# Fitting a nanobody to a beta-lactamase-like protein

How do we grip a surface where greasy side chains sit among charges of both signs? That is the problem at this site on a beta-lactamase-like protein from Monoglobus. It is built mostly of loops, and a binder must cover its hydrophobic groups while accommodating exposed backbone, acids and arginines. Every structure and binding change we discuss comes from a model's prediction, and none is measured.

Here is the target: MIIKRLILGPVATNCYIFLDEDSKEAAVIDPSADHESILNLIKENGYKLKKIFLTHGHYDHIGGLSGLLEAEPEAKVYAHEKSAEVLGEPRVNLSGELGRKEETFKADIALKDGDIIPFGKDEFKVIYTPGHTIDGICLVIDGKVFCGDTIFRFSVGRTDFPTGDMSQEVQSIKTKIMPFDDSVRLYPGHGEPTTVGDERRGNPYLR

And here is the starting nanobody: EVQLVESGGGLVQAGGSLRLSCVASGITFDDYIMAWYRQPPGNERDWVATIFGSNLPYADSVKGRFTVSRDNAKNTLYLQMNSLEPEDTATYYCWDFENRIWGQGTLVTVSS

The two are predicted to dock like this:
């Protein structure tokens, strides 16, 4: 399995692209912007987009979603079951603030904590980590944690947007992410990867 | 309190260049996410370019023509605009994502 990262859109959001070499299927986490760059990377390598995962419903993580779905209408959108409250409300999904216009979005498949979604010989495991938003999740695959805006290198997701709660954010990280081994790598929605060990030792928000 | 002030706008002929500045005050300039947006006359505000550490994403319409940069010692964000076209006519704003604030804007007019 090949994993690629594109840094797209006004908030420099990490878009992660997963390529299964055997099936020639692709998955995307957080199609942040520039759906053509995402599709070109997938199609130039001979792959077909099948699954789109949203770590949460903020516009800077989903701004390329409509374009992807127009080009690949068979692709399925996976998001936490609470995502309807975020995706369906422009003030909550921040499309008016971060996009050109107020928009609403929908997911096809509602996810719950502990769900497992097959991808080739691997699987995405869902961890519910609310706090930055009520619909926030992390996705575990290939021993790596794709953590959206739950935790950043030496920081955490801000909680001053609608549905944010700092106590919930810290509790999600401490109870759901910090139990991983020190060597487990964390791939956030913004900025550079980190490890569970580095964050346990040095993240100022986890004291 | 945080303030952003843009400058460097003006009238330029198509094919010309301008450099916009956005001076920040009330913050320590760091690896914060900052961006340029523009609002063409009678239209919605559009994203142009972002700077976040070494990550410099651009809108497709300006790739290869515009360059964002910053000078932390001067608390200043820059937008170098080359090969300007009439479609680049807009009020240009800088944006601080961390503090959720906008500058006042600087007008760029590109004549044919």

Numbering runs sequentially along each chain, without an antibody scheme. At the outset, the binder's CDR1, CDR2 and framework meet the target around Pro10, Val11 and Ala12, while CDR3 reaches target Glu97, Leu98, Arg158, Asp160 and Phe161. Each trial changes the best binder so far, which we call the parent.

1. With A35G+F97T, predicted affinity falls sharply. In the parent, CDR3's Phe97 lies against target Val11, Leu98, Arg158 and Phe161 and makes a backbone hydrogen bond to Arg158. Threonine only grazes Val11 and Arg158, and binder Trp95 loses target Leu98. In CDR1, glycine gives up alanine's faint contact with target Pro10. Losing the ring is a plausible cause, but the changes are not separated.

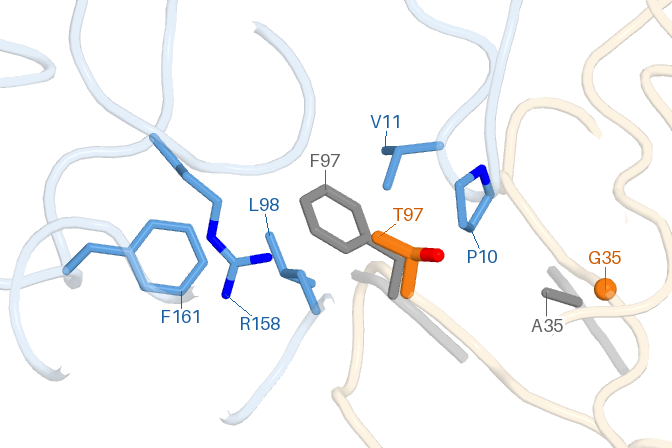
F97T and A35G beside target Pro10, Val11, Leu98, Arg158 and Phe161, with old side chains gray, new ones orange and target residues blue. Dashes in these pictures mark polar contacts in a single prediction; a bond that most other predictions lack is treated as absent in the text.

2. E98L leaves predicted affinity about where it was, and the parent stays. This CDR3 residue makes a backbone hydrogen bond to target Arg158 as either glutamate or leucine. A main-chain contact may explain why such different side chains fare alike.

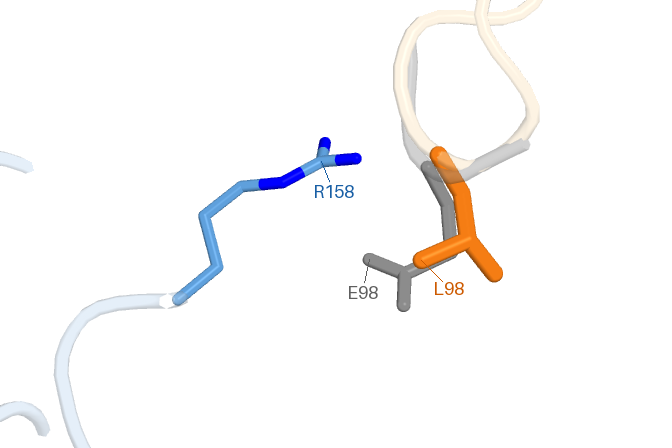
E98L beside target Arg158.

3. E98Q makes the design more likely to bind, by the model, and becomes part of the parent. The backbone bond to target Arg158 persists, and binder Tyr37 now rests against target Pro10. Glutamine removes a negative charge while staying polar. Leucine removes that charge too, however, so neutrality alone does not explain the gain.

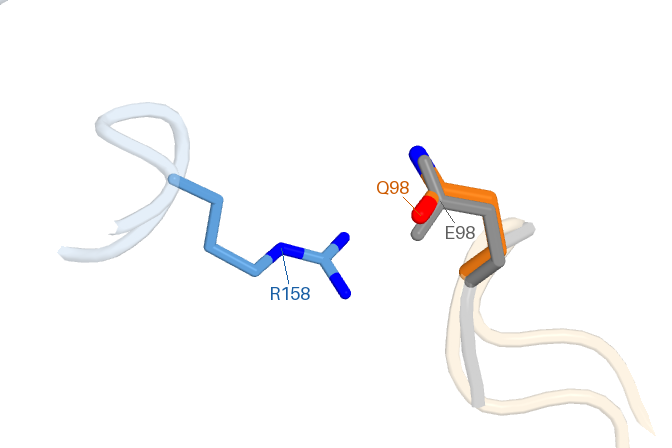
E98Q beside target Arg158.

4. Under F97S+R100M, predicted affinity falls. Binder Ser97 keeps the backbone bond to target Arg158 but loses the ring's contacts with Val11, Leu98 and Phe161. Also in CDR3, the parent's Arg100 forms salt bridges with target Glu97 and Asp160, despite lying near the positive Arg158. Methionine touches target Glu97, Leu98 and Phe161 but cannot pair charges. Either loss could contribute.

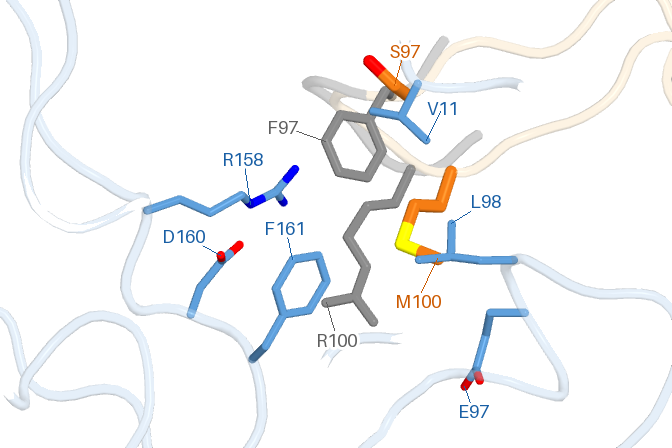
F97S and R100M with target Val11, Glu97, Leu98, Arg158, Asp160 and Phe161.

5. T50V+F97Y+R100H is far less likely to bind, by the model. The variant cannot be placed reliably, so we have only the parent's contacts to reason from. Valine lacks the hydroxyl of CDR2's Thr50, a residue that hydrogen-bonds to the backbone of target Pro10. Tyrosine brings a hydroxyl to a hydrophobic contact, and mostly neutral histidine is poorly suited to arginine's salt bridges. Any of these might matter.

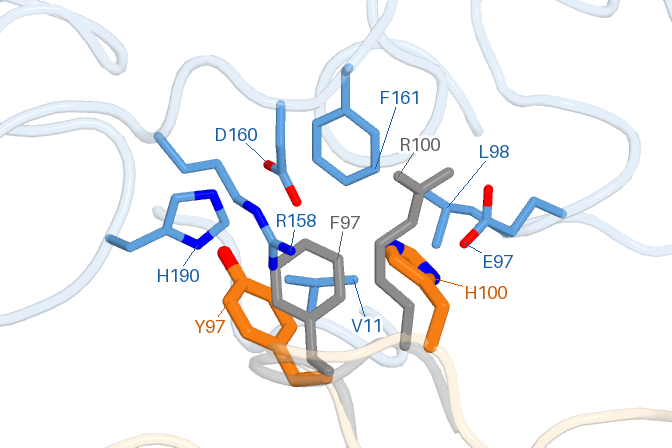
F97Y and R100H laid onto the parent's pose, near target Val11, Glu97, Leu98, Asp160 and Phe161.

6. For N55A+W95N+F97M, predicted affinity drops steeply. In CDR2, alanine keeps asparagine's contact with target Ile7. In CDR3, Asn95 loses tryptophan's hold on target Val11 and Leu98, and Met97 merely brushes Pro10 and Val11. Binder Ile33, Tyr37 and Gln98 also lose contacts, although binder Lys63 gains a salt bridge to target Asp34. The pattern suggests that removing both aromatic side chains unsettles the wider interface.

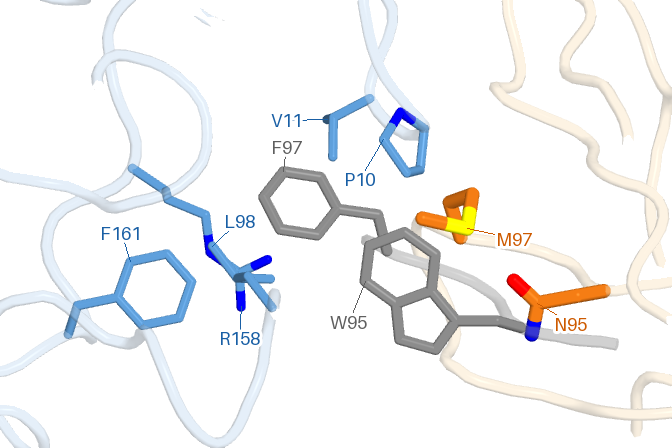
W95N and F97M with target Pro10, Val11, Leu98, Arg158 and Phe161.

7. After F29I, predicted affinity is essentially unchanged, and we keep the parent. Neither phenylalanine nor isoleucine at this CDR1 position makes lasting contact with the target, which fits the indifference to a hydrophobic swap.

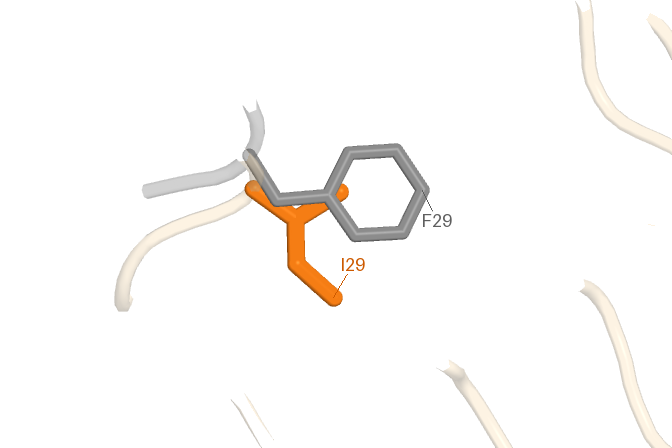
F29I, with no target residue near enough to draw.

8. P57L+R100F brings a large fall in predicted affinity. In CDR2, leucine touches target Ala12 as proline does, but neighbouring binder Asn55 loses target Ile7. Binder Phe100 lies against target Glu97, Leu98 and Phe161, without arginine's salt bridges. Hydrophobic contact may be a poor trade for charge pairing here, though the CDR2 change could share the blame.

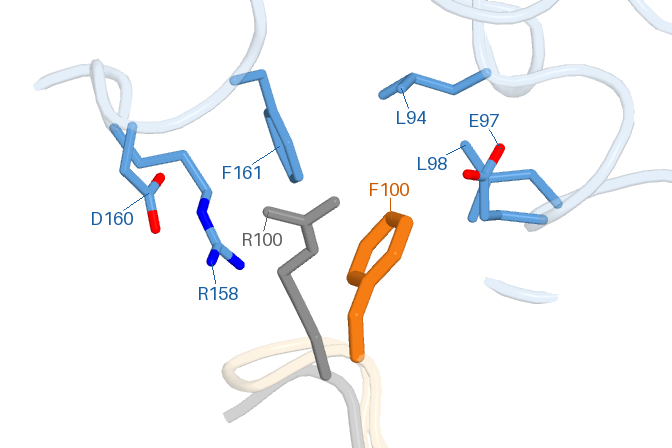
R100F with target Glu97, Leu98, Arg158, Asp160 and Phe161.

9. With R100K alone, the model finds binding much less likely. Lysine keeps the salt bridge to target Glu97 and the contact with Phe161, but loses the bridge to Asp160 and the packing against Arg158. Binder Tyr37 also leaves target Pro10. Positive charge is apparently not enough: arginine's broad, flat guanidinium group can probably engage more of this surface than lysine's compact tip.

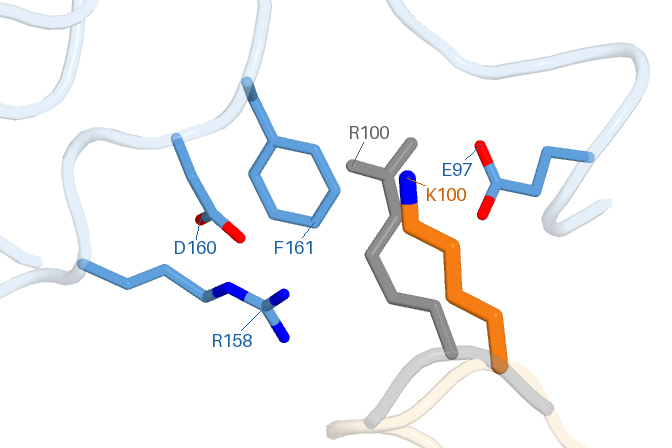
R100K with target Glu97, Arg158, Asp160 and Phe161.

10. F52H+S54E raises predicted affinity, and both CDR2 changes carry forward. Binder Phe52 touches target Ala12, His190 and Gly191, whereas the smaller, more polar histidine keeps only His190. Binder position 54 has no stable target contact as serine or glutamate. The contacts do not explain this gain, and we cannot credit either change alone.

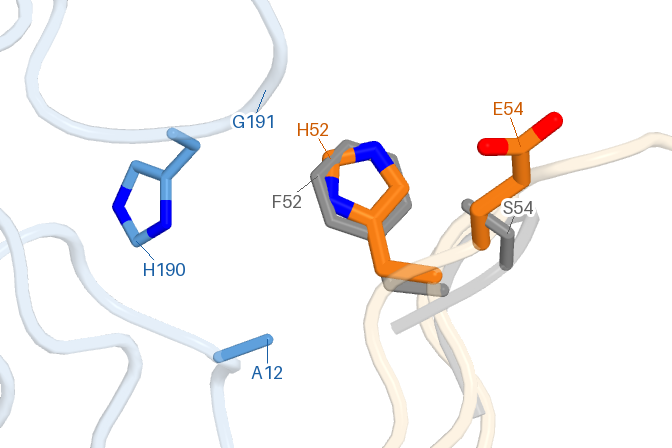
F52H and S54E with target Ala12, His190 and Gly191.

11. I33P makes binding less likely, by the model. The parent's Ile33, in CDR1, sits against target Val11, a natural pairing of branched hydrophobic side chains. Proline scarcely reaches that valine, and its ring may also constrain the loop's backbone.

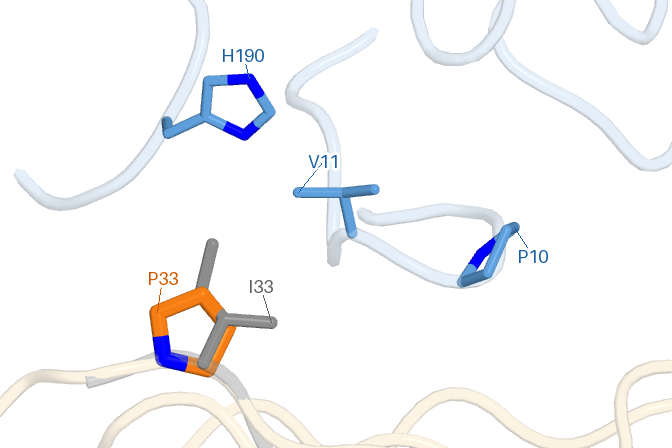
I33P with target Pro10, Val11 and His190.

12. With N55V+F97M, predicted affinity falls a long way. Binder Val55 preserves the contact with target Ile7. Binder Met97 retains target Val11, Phe161 and the backbone bond to Arg158, but loses Leu98, while binder His52 parts from target His190. A flexible chain may fill this space less well than a ring, although the valine's effect is not isolated.

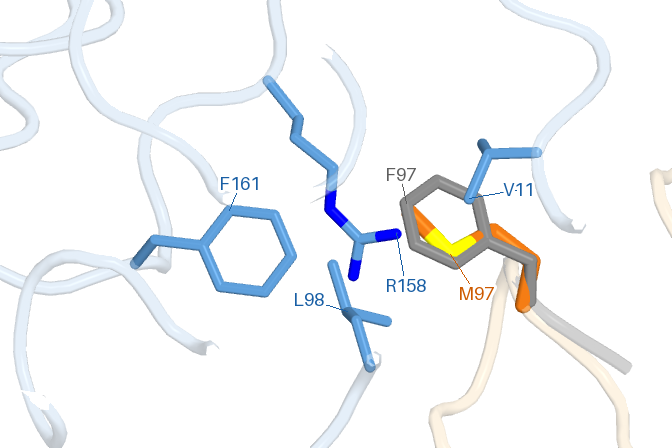
F97M with target Val11, Leu98, Arg158 and Phe161.

13. R100K, now on the parent carrying His52 and Glu54, lowers predicted affinity. Here binder Arg100 already lacks the bridge to target Asp160. Lysine still pairs with target Glu97 and sits near Arg158, but loses Phe161. Binder Phe97 also loses that phenylalanine, along with its backbone bond to target Arg158. Arginine's advantage therefore seems to extend beyond Asp160, perhaps to holding CDR3 in place.

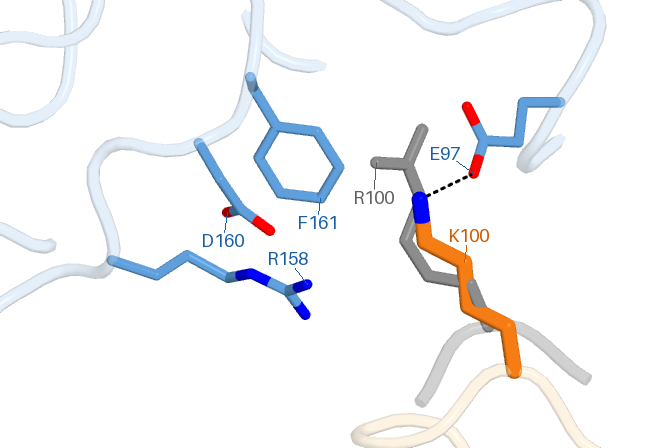
R100K beside target Glu97, Arg158, Asp160 and Phe161.

14. W95G+Q98D leaves the design far less likely to bind, by the model. No trustworthy arrangement of the complex emerges. In the parent, Trp95 covers target Val11 and Leu98, and Gln98 makes the backbone bond to target Arg158. Glycine removes a large hydrophobic surface and may loosen CDR3, but we cannot tell what aspartate contributes.

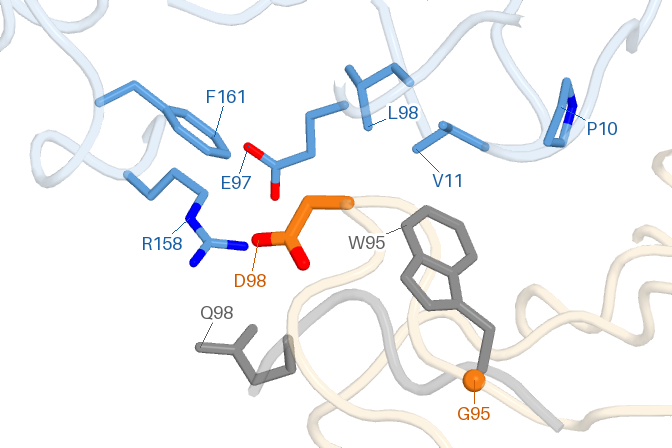
W95G and Q98D laid onto the parent's pose, near target Val11, Leu98, Arg158 and Phe161.

15. For H52Y+Q98E+R100F, predicted affinity goes down. Binder Tyr52 reaches target Ala12 and Gly191 as well as His190, and binder Glu98 adds a salt bridge to its backbone bond with target Arg158. However, binder Phe100 replaces charge pairing with packing against target Glu97, Leu98 and Phe161, while binder Phe97 loses Phe161 and its bond to Arg158. Attractive new contacts need not add up to a better design.

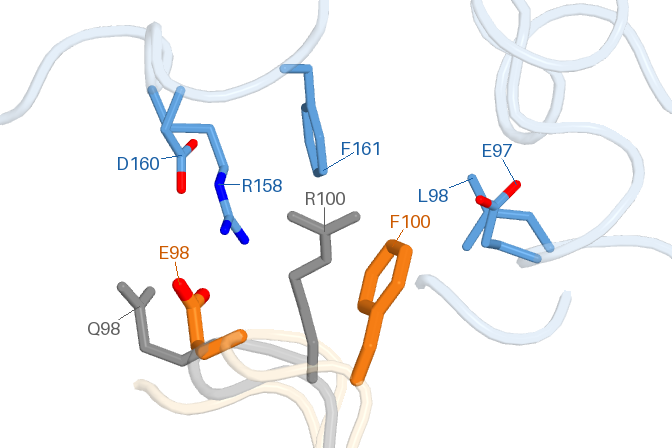
Q98E and R100F with target Glu97, Leu98, Arg158, Asp160 and Phe161.

16. I33K+F97I sends predicted affinity sharply down. The model cannot settle on a dependable placement, so the new contacts are unknown. In the parent, both positions touch target Val11. Lysine would put a charge beside that hydrophobic group, and isoleucine may lack the ring's reach toward target Leu98 and Phe161.

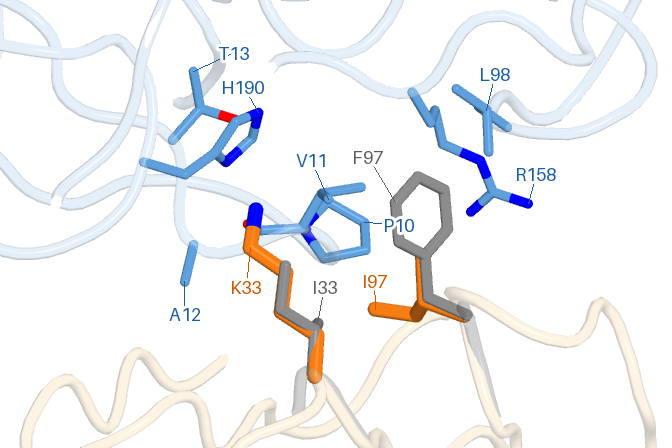
I33K and F97I laid onto the parent's pose, near target Pro10, Val11, Leu98 and Arg158.

17. With Y32H+M34I+P57V, predicted affinity rises, and all three changes are kept. CDR1 positions 32 and 34 make no persistent target contact before or after. In CDR2, Val57 keeps proline's contacts with target Ile7 and Ala12 and adds Leu8, while binder Asn55 gains a hydrogen bond to target Glu192. Valine may suit this hydrophobic stretch, though the CDR1 changes could act indirectly.

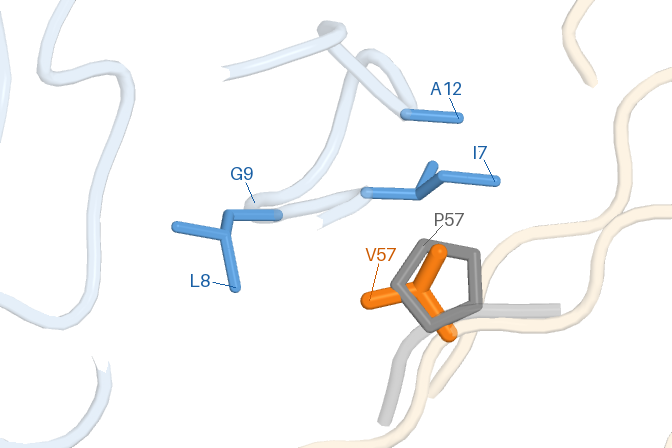
P57V with target Ile7, Leu8, Gly9 and Ala12.

The best design overall carries Y32H+M34I+F52H+S54E+P57V+E98Q. Its predicted affinity is far above the starting design's, and its interface is modelled with confidence.

Here is its sequence: EVQLVESGGGLVQAGGSLRLSCVASGITFDDHIIAWYRQPPGNERDWVATIHGENLVYADSVKGRFTVSRDNAKNTLYLQMNSLEPEDTATYYCWDFQNRIWGQGTLVTVSS

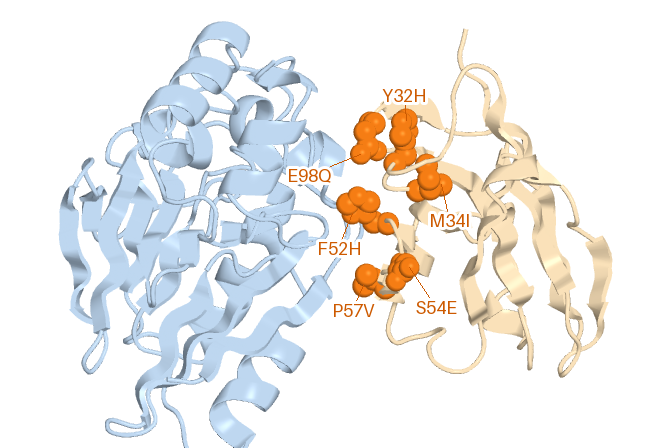
The whole final complex, with the target pale blue, the binder pale orange and side chains that differ from the start as orange spheres.

So what does this target want? The predictions favor hydrophobic cover for target Val11, Leu98 and Phe161, supplied by binder Ile33 and the aromatic Trp95 and Phe97. Every trial replacing either ring fares worse, although always alongside other changes. Beside that patch, they favor arginine at binder position 100, pairing with target Glu97 and lying against Phe161. At binder position 98, which makes a backbone bond to target Arg158, glutamine does better than glutamate or leucine.

Around target Pro10, the favored design keeps binder Trp47 for packing and Thr50 for hydrogen bonding, though neither is tested alone. It also sets binder His52 against target His190, Asn55 against Ile7 and Glu192, and Val57 along Ile7, Leu8 and Ala12, with the evidence coming from combined changes.

The predictions argue against proline at binder position 33, against stripping CDR3 of its rings, and against treating lysine as a substitute for that loop's arginine.